Designing a nanobody against FliG

The site considered here mixes helices with loops, and greasy side chains with charged ones. A binder has to cover the former without stranding the latter away from water or a polar partner. The target is a bacterial protein containing the C-terminal domain of the flagellar motor switch protein FliG. All structures and binding effects below come from computation, not measurement.

Target sequence: MTRVEESNSMTGNDASHEPEPASKAVVVVKVFDDLAKVDDEFLRQLSTRVHLIDLAYAFGYGDAALRDRLMSIVRPGLAEQMRSAIAMAKVSNERYPVDETVRTSRARVMDIAKRVLGDQV

Starting nanobody: QVQLVESGGGLVQAGGSLRLSCAASGSSLSKYTVGWYRQAPGKQRDFLAVIRRGDITGYADSVKGRFTISRDNAKNTAYLQMNSLKVEDTAVYYCAAIPREDLYAMYWGQGTQVTVSS

Predicted starting complex, target first:
Amino acid sequence: MTRVEESNSMTGNDASHEPEPASKAVVVVKVFDDLAKVDDEFLRQLSTRVHLIDLAYAFGYGDAALRDRLMSIVRPGLAEQMRSAIAMAKVSNERYPVDETVRTSRARVMDIAKRVLGDQV
Amino acid sequence: QVQLVESGGGLVQAGGSLRLSCAASGSSLSKYTVGWYRQAPGKQRDFLAVIRRGDITGYADSVKGRFTISRDNAKNTAYLQMNSLKVEDTAVYYCAAIPREDLYAMYWGQGTQVTVSS
């Protein structure tokens, strides 16, 4: 079982770890990179609720293993759209604020992860 | 939702030029990031060019310097100017629109065939 803990700084507070359930591991998700630790079902549900352009910027940069894992578990139609959107997102112009766009997209992903798929729902 | 129709494809000799159009209806194209892609038989769909808010453009290395993306919001149309065409540019060309408000989808046109003969 995978759970999301709400962060309380601008986007939430310092993370706390929830106790592990008797028969299931609980993964605390405080920052974007923690999504590498969640199960496939959590990632799949998250991917259906995130705008495609945010998926492309959030997962298209950084950890290739996380991107490839997500691409392997979503429906083929979404995987093809993600591949196309990531290709577009990674073609940089020096005037385009890629770093800021990635940060903004990842913040939106984390908001959705906390709001919809948190341990309280 | 936005509907996209590509036009301007055809047969052209190597070294020639074509201008593709992507006419949008049902929504204003200004709300979207717009891209051009192509797909040759048996190959994956390849990214070519993007135009973003503020008319910031980007190009795949394979077409840099030869292709130019633009748009005219008053005509609700995007364009791909293709110069110095090569036989390798033979493909079906697609425009795509990505709205910030939709959770799921790039919107695609039906495509226009470009055939470059030697």

Numbering runs sequentially along each chain rather than following an antibody scheme. Each candidate makes substitutions in the running best, initially the starting nanobody.

Do I98A and R100Q, in the binder's CDR3 loop, render it less effective at binding? Yes, far less, by prediction. Binder Ile98 lay against target Ile53 and Met88, and the backbone of binder Arg100 hydrogen-bonded to target His51. The candidate has no reliable pose, so lost hydrophobic cover is only a possible explanation.

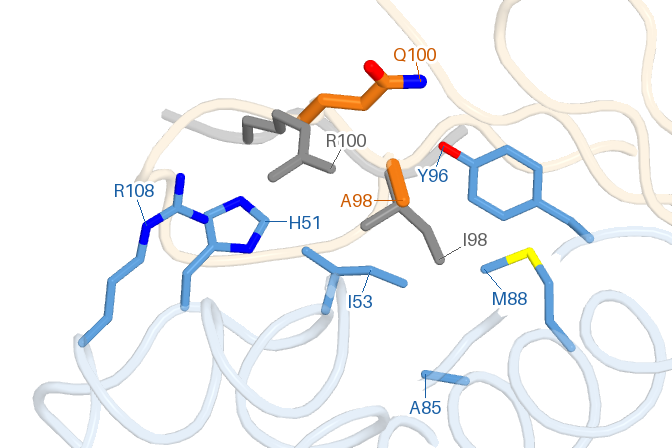
I98A and R100Q near target His51, Ile53 and Met88, with old side chains gray, new ones orange and target residues blue. In every panel, a dashed line is a polar contact in that particular model; the text follows the consensus of the predictions, so the two can differ.

Does binding get worse or better with Y59L in CDR2 and A105G in CDR3? Better, the prediction says. Binder residue 59 only grazes target Val91 before and after, and residue 105 still skims target Leu52, so the contacts do not explain the gain. Both substitutions enter the running best.

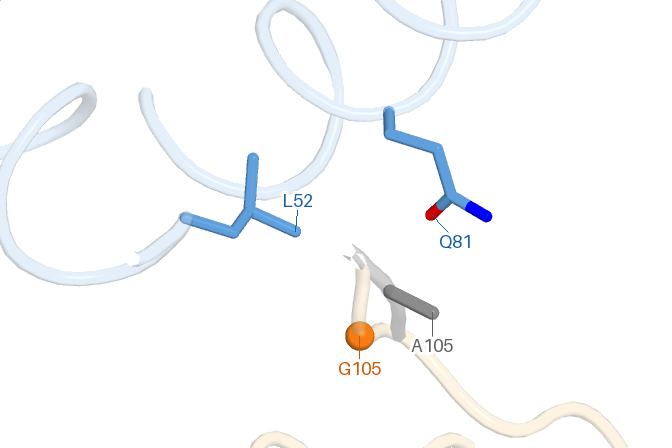
A105G beside target Leu52 and Gln81.

How would you rate R52Y and L59W, both in CDR2? Harmful to predicted binding. Like the binder's Arg52, the tyrosine hydrogen-bonds to target Tyr57 and rests on target Tyr96, but it loses the bond to the target's Met88 backbone. That loss may matter, as may the bulky tryptophan, which makes little contact.

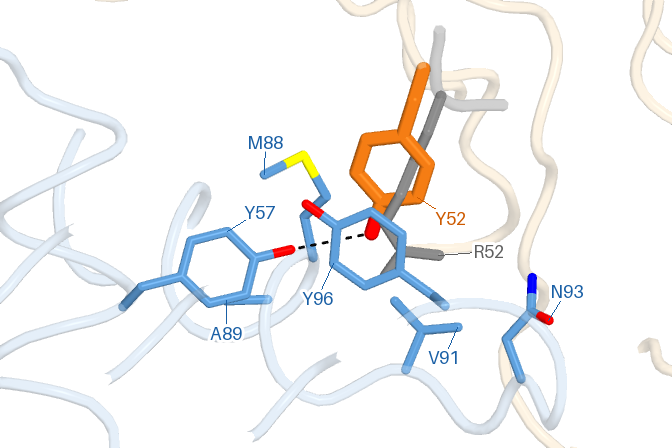
R52Y among target Tyr57, Met88 and Tyr96.

Is it correct that I56Y in CDR2 with P99N in CDR3 outperforms the running best? Yes, it is predicted to bind better. The tyrosine covers target Arg95 and Tyr96, as isoleucine did. The asparagine makes a backbone hydrogen bond to target His51, which proline only brushed past on its way to no such bond here; replacing proline's ring may also let the loop settle differently. Both are carried forward.

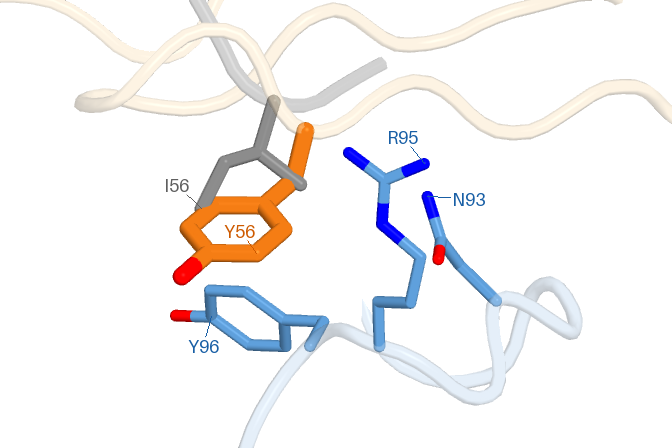
I56Y beside target Arg95 and Tyr96.

Is binding increased, decreased or unchanged by Y56V and L103Y? Essentially unchanged in the model. Valine keeps target Tyr96 but gives up Arg95, while the binder's new Tyr103, in CDR3, gains a backbone hydrogen bond to target His51. The effects may offset each other or both be small. Neither is kept.

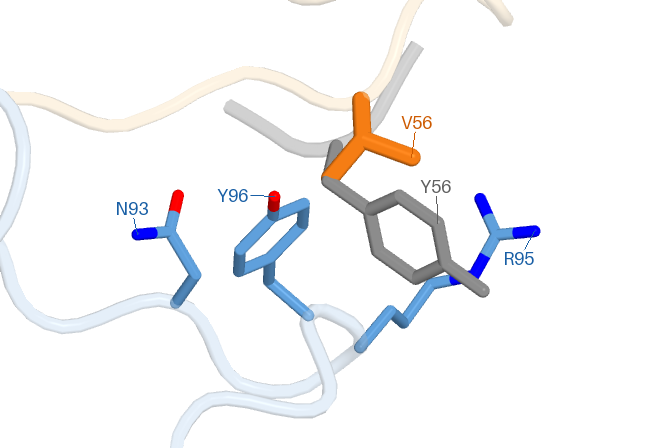
Y56V beside target Arg95 and Tyr96.

Do T33L in CDR1 and Y56I make the binder less effective? No, it is predicted to be about equally effective. Leucine sits on target Met88 as threonine did, and isoleucine retains target Tyr96 without Arg95. A ring at binder position 56 seems dispensable at this stage, though the running best stays as it is.

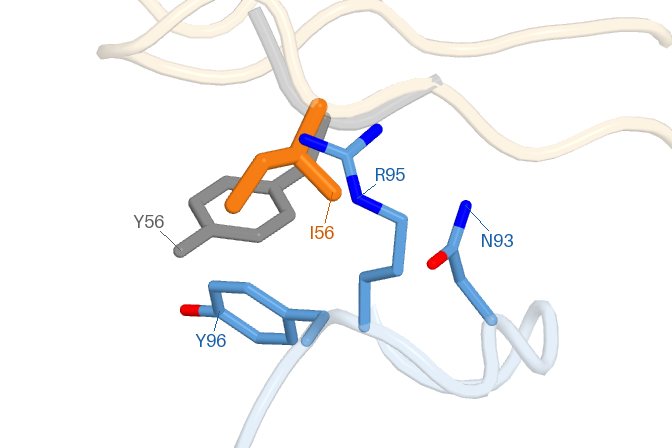
Y56I beside target Arg95 and Tyr96.

Is binding worse or better with G58D in CDR2 and I98L? Better, as computed. Aspartate lies against target Val91 and Asn93, which glycine hardly reached, and leucine keeps target Leu52 and Ile53 while leaving His51. Binder Tyr56 also gains target Pro97, and binder Arg100 hydrogen-bonds to target Ser105. Fuller coverage may explain the gain, though neither substitution can claim it alone. Both join the running best.

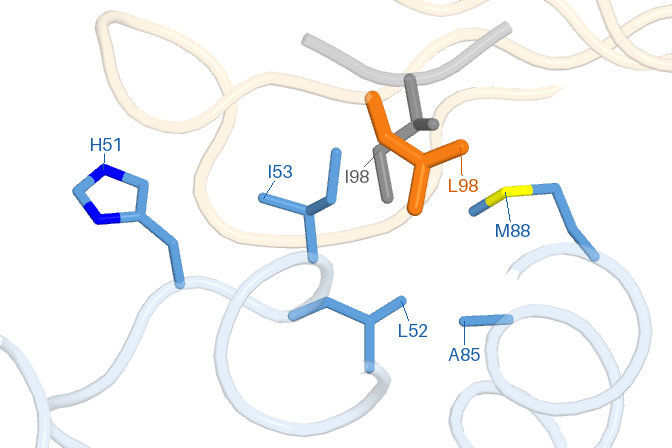
I98L among target His51, Leu52 and Ile53.

How do Y56G and the CDR3 substitution Y104E rate? Very harmful, by prediction, with no dependable pose. Binder Tyr56 covered target Arg95, Tyr96 and Pro97, while binder Tyr104 covered target Val50 and His51 and paired its backbone with target Leu52. Glycine offers no side chain, and glutamate probably suits the partly greasy patch poorly.

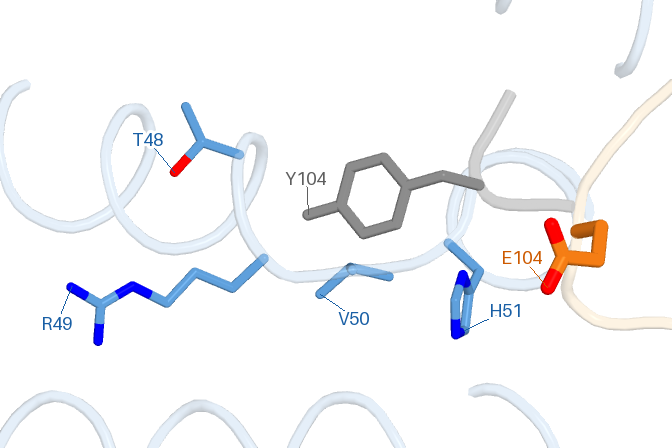
Y104E near target Val50 and His51.

Would L59Y with Y104S outperform the running best? No, its predicted binding is far poorer. Binder position 59 stays marginal, but serine loses both the packing on target Val50 and His51 and the backbone bond to target Leu52. A large side chain at binder position 104 may hold that backbone pairing in place.

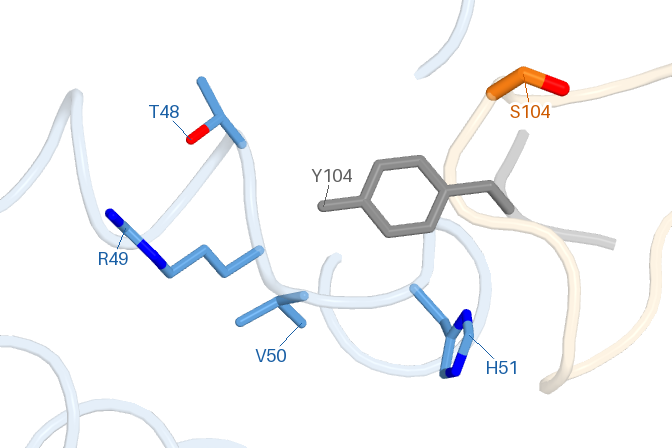
Y104S near target Val50 and His51.

How would you classify the effect of Y56I and N99P on binding? A large predicted decrease. Isoleucine keeps only Tyr96 of its target partners. With proline back, binder Arg100 loses its hydrogen bond to target Ser105, and binder Glu101 its backbone bond to target His51. Since Y56I was tolerated earlier, suspicion falls on proline constraining CDR3, although Tyr56 now has more contact to lose.

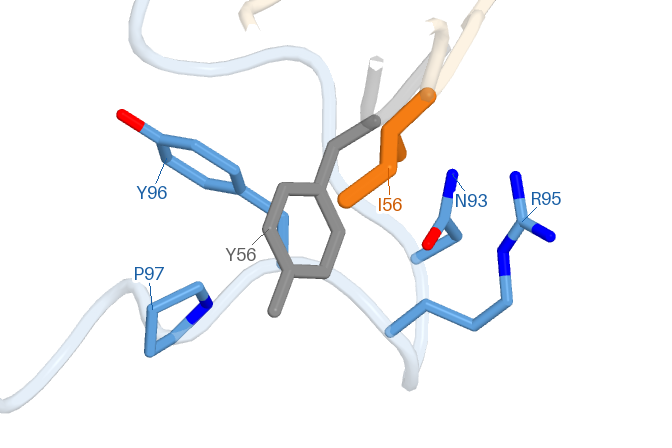
Y56I beside target Arg95, Tyr96 and Pro97.

Do R52F and Y56I render the binder less effective? Yes, far less in the model. Phenylalanine rests on target Tyr96 as arginine did, and isoleucine loses target Pro97. The modest local changes do not fully explain the drop, but phenylalanine cannot make the hydrogen bonds that binder Arg52 forms in several other candidates.

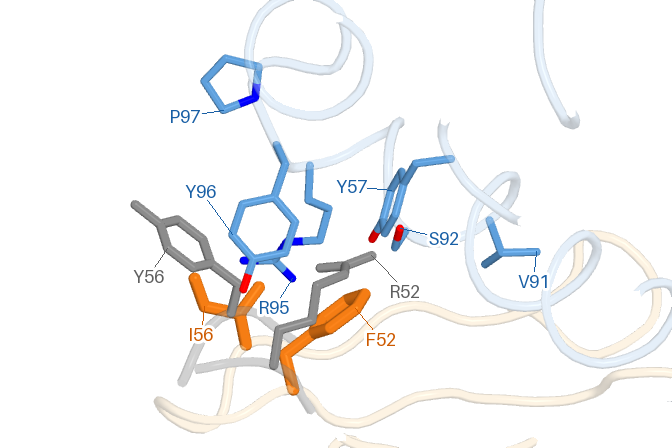
R52F and Y56I near target Tyr57, Tyr96 and Pro97.

Does binding get worse or better with R100S and Y104L? Neither, most likely, as modelled. Serine gives up the salt bridge to target Asp54 but hydrogen-bonds to target Arg108, whose positive charge sat close to the binder's arginine. Leucine loses the ring's packing yet preserves the backbone bond to target Leu52, suggesting that this bond matters more. Neither is adopted.

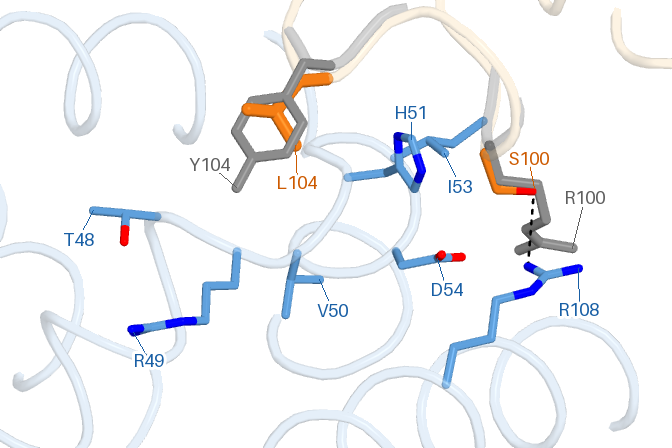
R100S and Y104L near target His51, Asp54 and Arg108.

How would you rate N99R with R100I? Strongly harmful to predicted binding. The new arginine finds no lasting partner, while isoleucine loses the polar links to target Asp54 and Ser105 and lies against target Tyr57 and Thr101 in a shifted pose. A greasy residue probably fits poorly among the target's charges, though either substitution could be responsible.

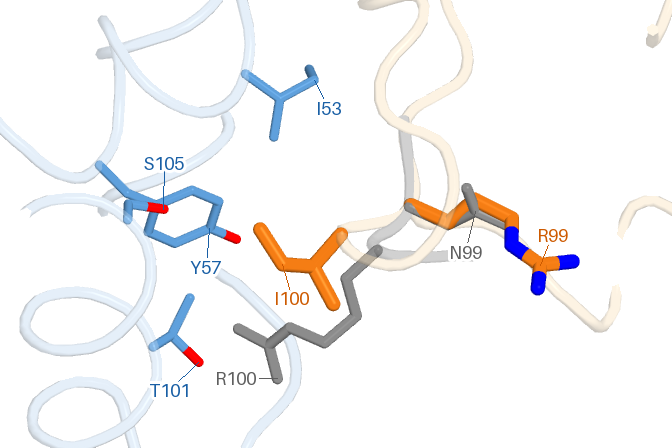
N99R and R100I near target Tyr57, Thr101 and Ser105, with the old binder laid onto the new pose.

Is it correct that N99Y with G105N beats the running best? No, it is predicted to fall far short. Tyrosine makes no stable contact, and the new asparagine only skims target Leu52 and Gln81, like glycine. Binder Glu101 loses its bond to target His51 and binder Tyr104 leaves target Val50, hinting that added bulk distorts CDR3.

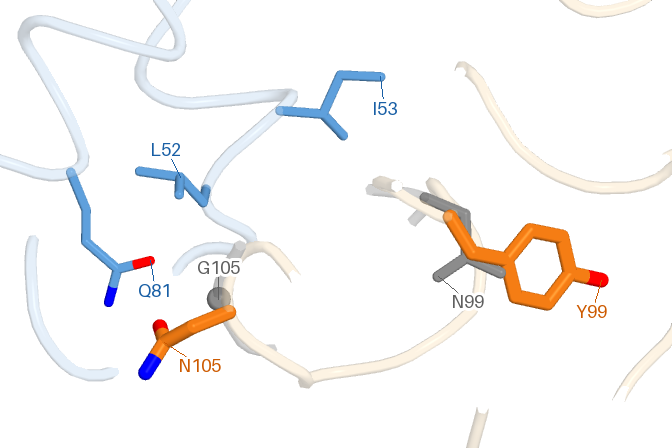
N99Y and G105N near target Leu52, Ile53 and Gln81.

Do R100K and Y104F increase binding, decrease it or leave it unchanged? It is computed to be about unchanged. Lysine loses the salt bridge to target Asp54 and stays near target Arg108. Phenylalanine spreads along the target from Thr48 to His51 and keeps the backbone bond to Leu52, so the tyrosine hydroxyl appears unnecessary. The running best stands.

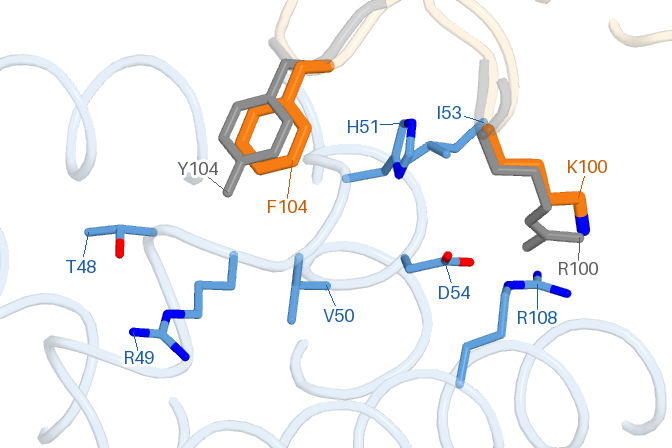
R100K and Y104F near target Val50, His51, Asp54 and Arg108.

Do V50M and L59M, both in CDR2, make the binder less effective? Yes, much less, by prediction. The methionines repeat the old contacts, one against target Met88 and the other grazing target Val91. Binder Tyr56 loses target Pro97 and binder Asp58 loses target Asn93, so longer side chains may nudge CDR2 out of place.

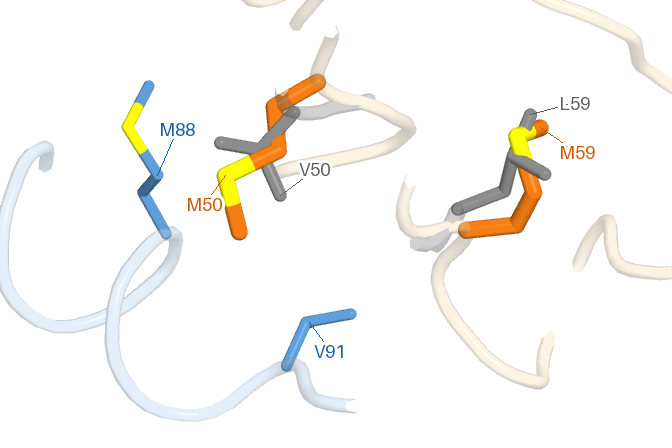
V50M and L59M beside target Met88 and Val91.

Is binding worse or better with T33V and the CDR3 substitution M106F? Far worse as modelled, and no trustworthy pose emerges. Binder Thr33 touched target Met88, while binder Met106 fitted against target Gln81, Ser84 and Ala85, with a backbone bond to Gln81. Because leucine was tolerated at binder position 33, a rigid ring replacing flexible methionine is the likelier cause.

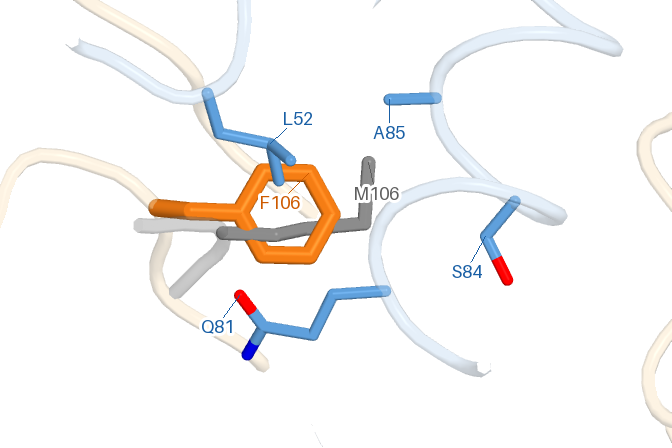
M106F near target Gln81, Ser84 and Ala85, with the candidate laid onto the earlier design's pose.

How do R52A and Y56I rate? Very harmful, according to the prediction. The pose shifts, and both positions leave target Tyr96, alanine for target Val91 and isoleucine for target Val91 and Asn93. Binder Phe47 also loses target Met88. Every replacement of binder Arg52 accompanies a decline, suggesting that it helps seat CDR2, though none is tested alone.

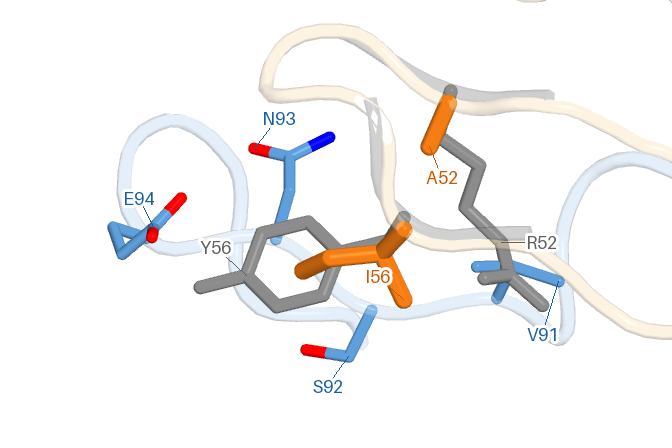
R52A and Y56I near target Val91 and Asn93, with the old binder laid onto the new pose.

The best design overall carries I56Y, G58D, Y59L, I98L, P99N and A105G. It is predicted to bind far better than the start, with a confidently modelled interface.

Final nanobody: QVQLVESGGGLVQAGGSLRLSCAASGSSLSKYTVGWYRQAPGKQRDFLAVIRRGDYTDLADSVKGRFTISRDNAKNTAYLQMNSLKVEDTAVYYCAALNREDLYGMYWGQGTQVTVSS

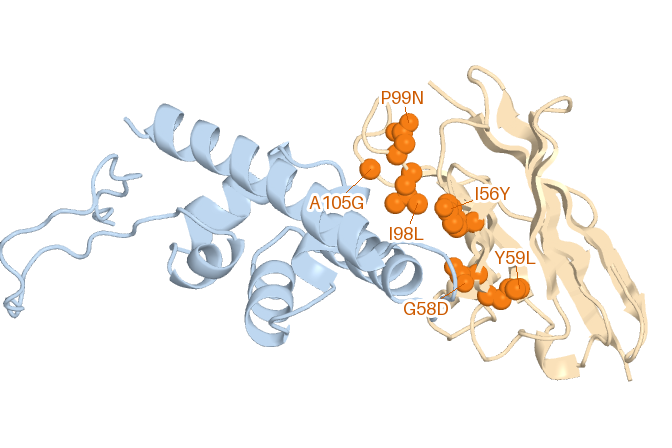
The final complex, target pale blue and binder pale orange, with side chains that differ from the start as orange spheres.

What does this target want? The predictions favor hydrophobic cover for its Met88 and Val91, centered on binder Phe47 and Val50, and for its Leu52 and Ile53, supplied by binder Leu98. Binder Tyr37, Trp108 and flexible Met106 surround target Ser84. Along the target's loop from Val91 to Pro97, they favor binder Arg52, Asp58 and Tyr56, although smaller hydrophobic residues at 56 are sometimes tolerated.

In CDR3, the predictions favor backbone hydrogen bonds to target His51 and Leu52, with tyrosine, phenylalanine or leucine at binder position 104. Binder position 100 accepts arginine, lysine or serine, while Asn99 and Gly105 may serve loop shape. Bearing in mind that every substitution comes paired, the binder changes to avoid are replacing Arg52, shrinking 98, proline or bulk at 99, isoleucine at 100, serine or glutamate at 104, and added bulk at 50 or 106.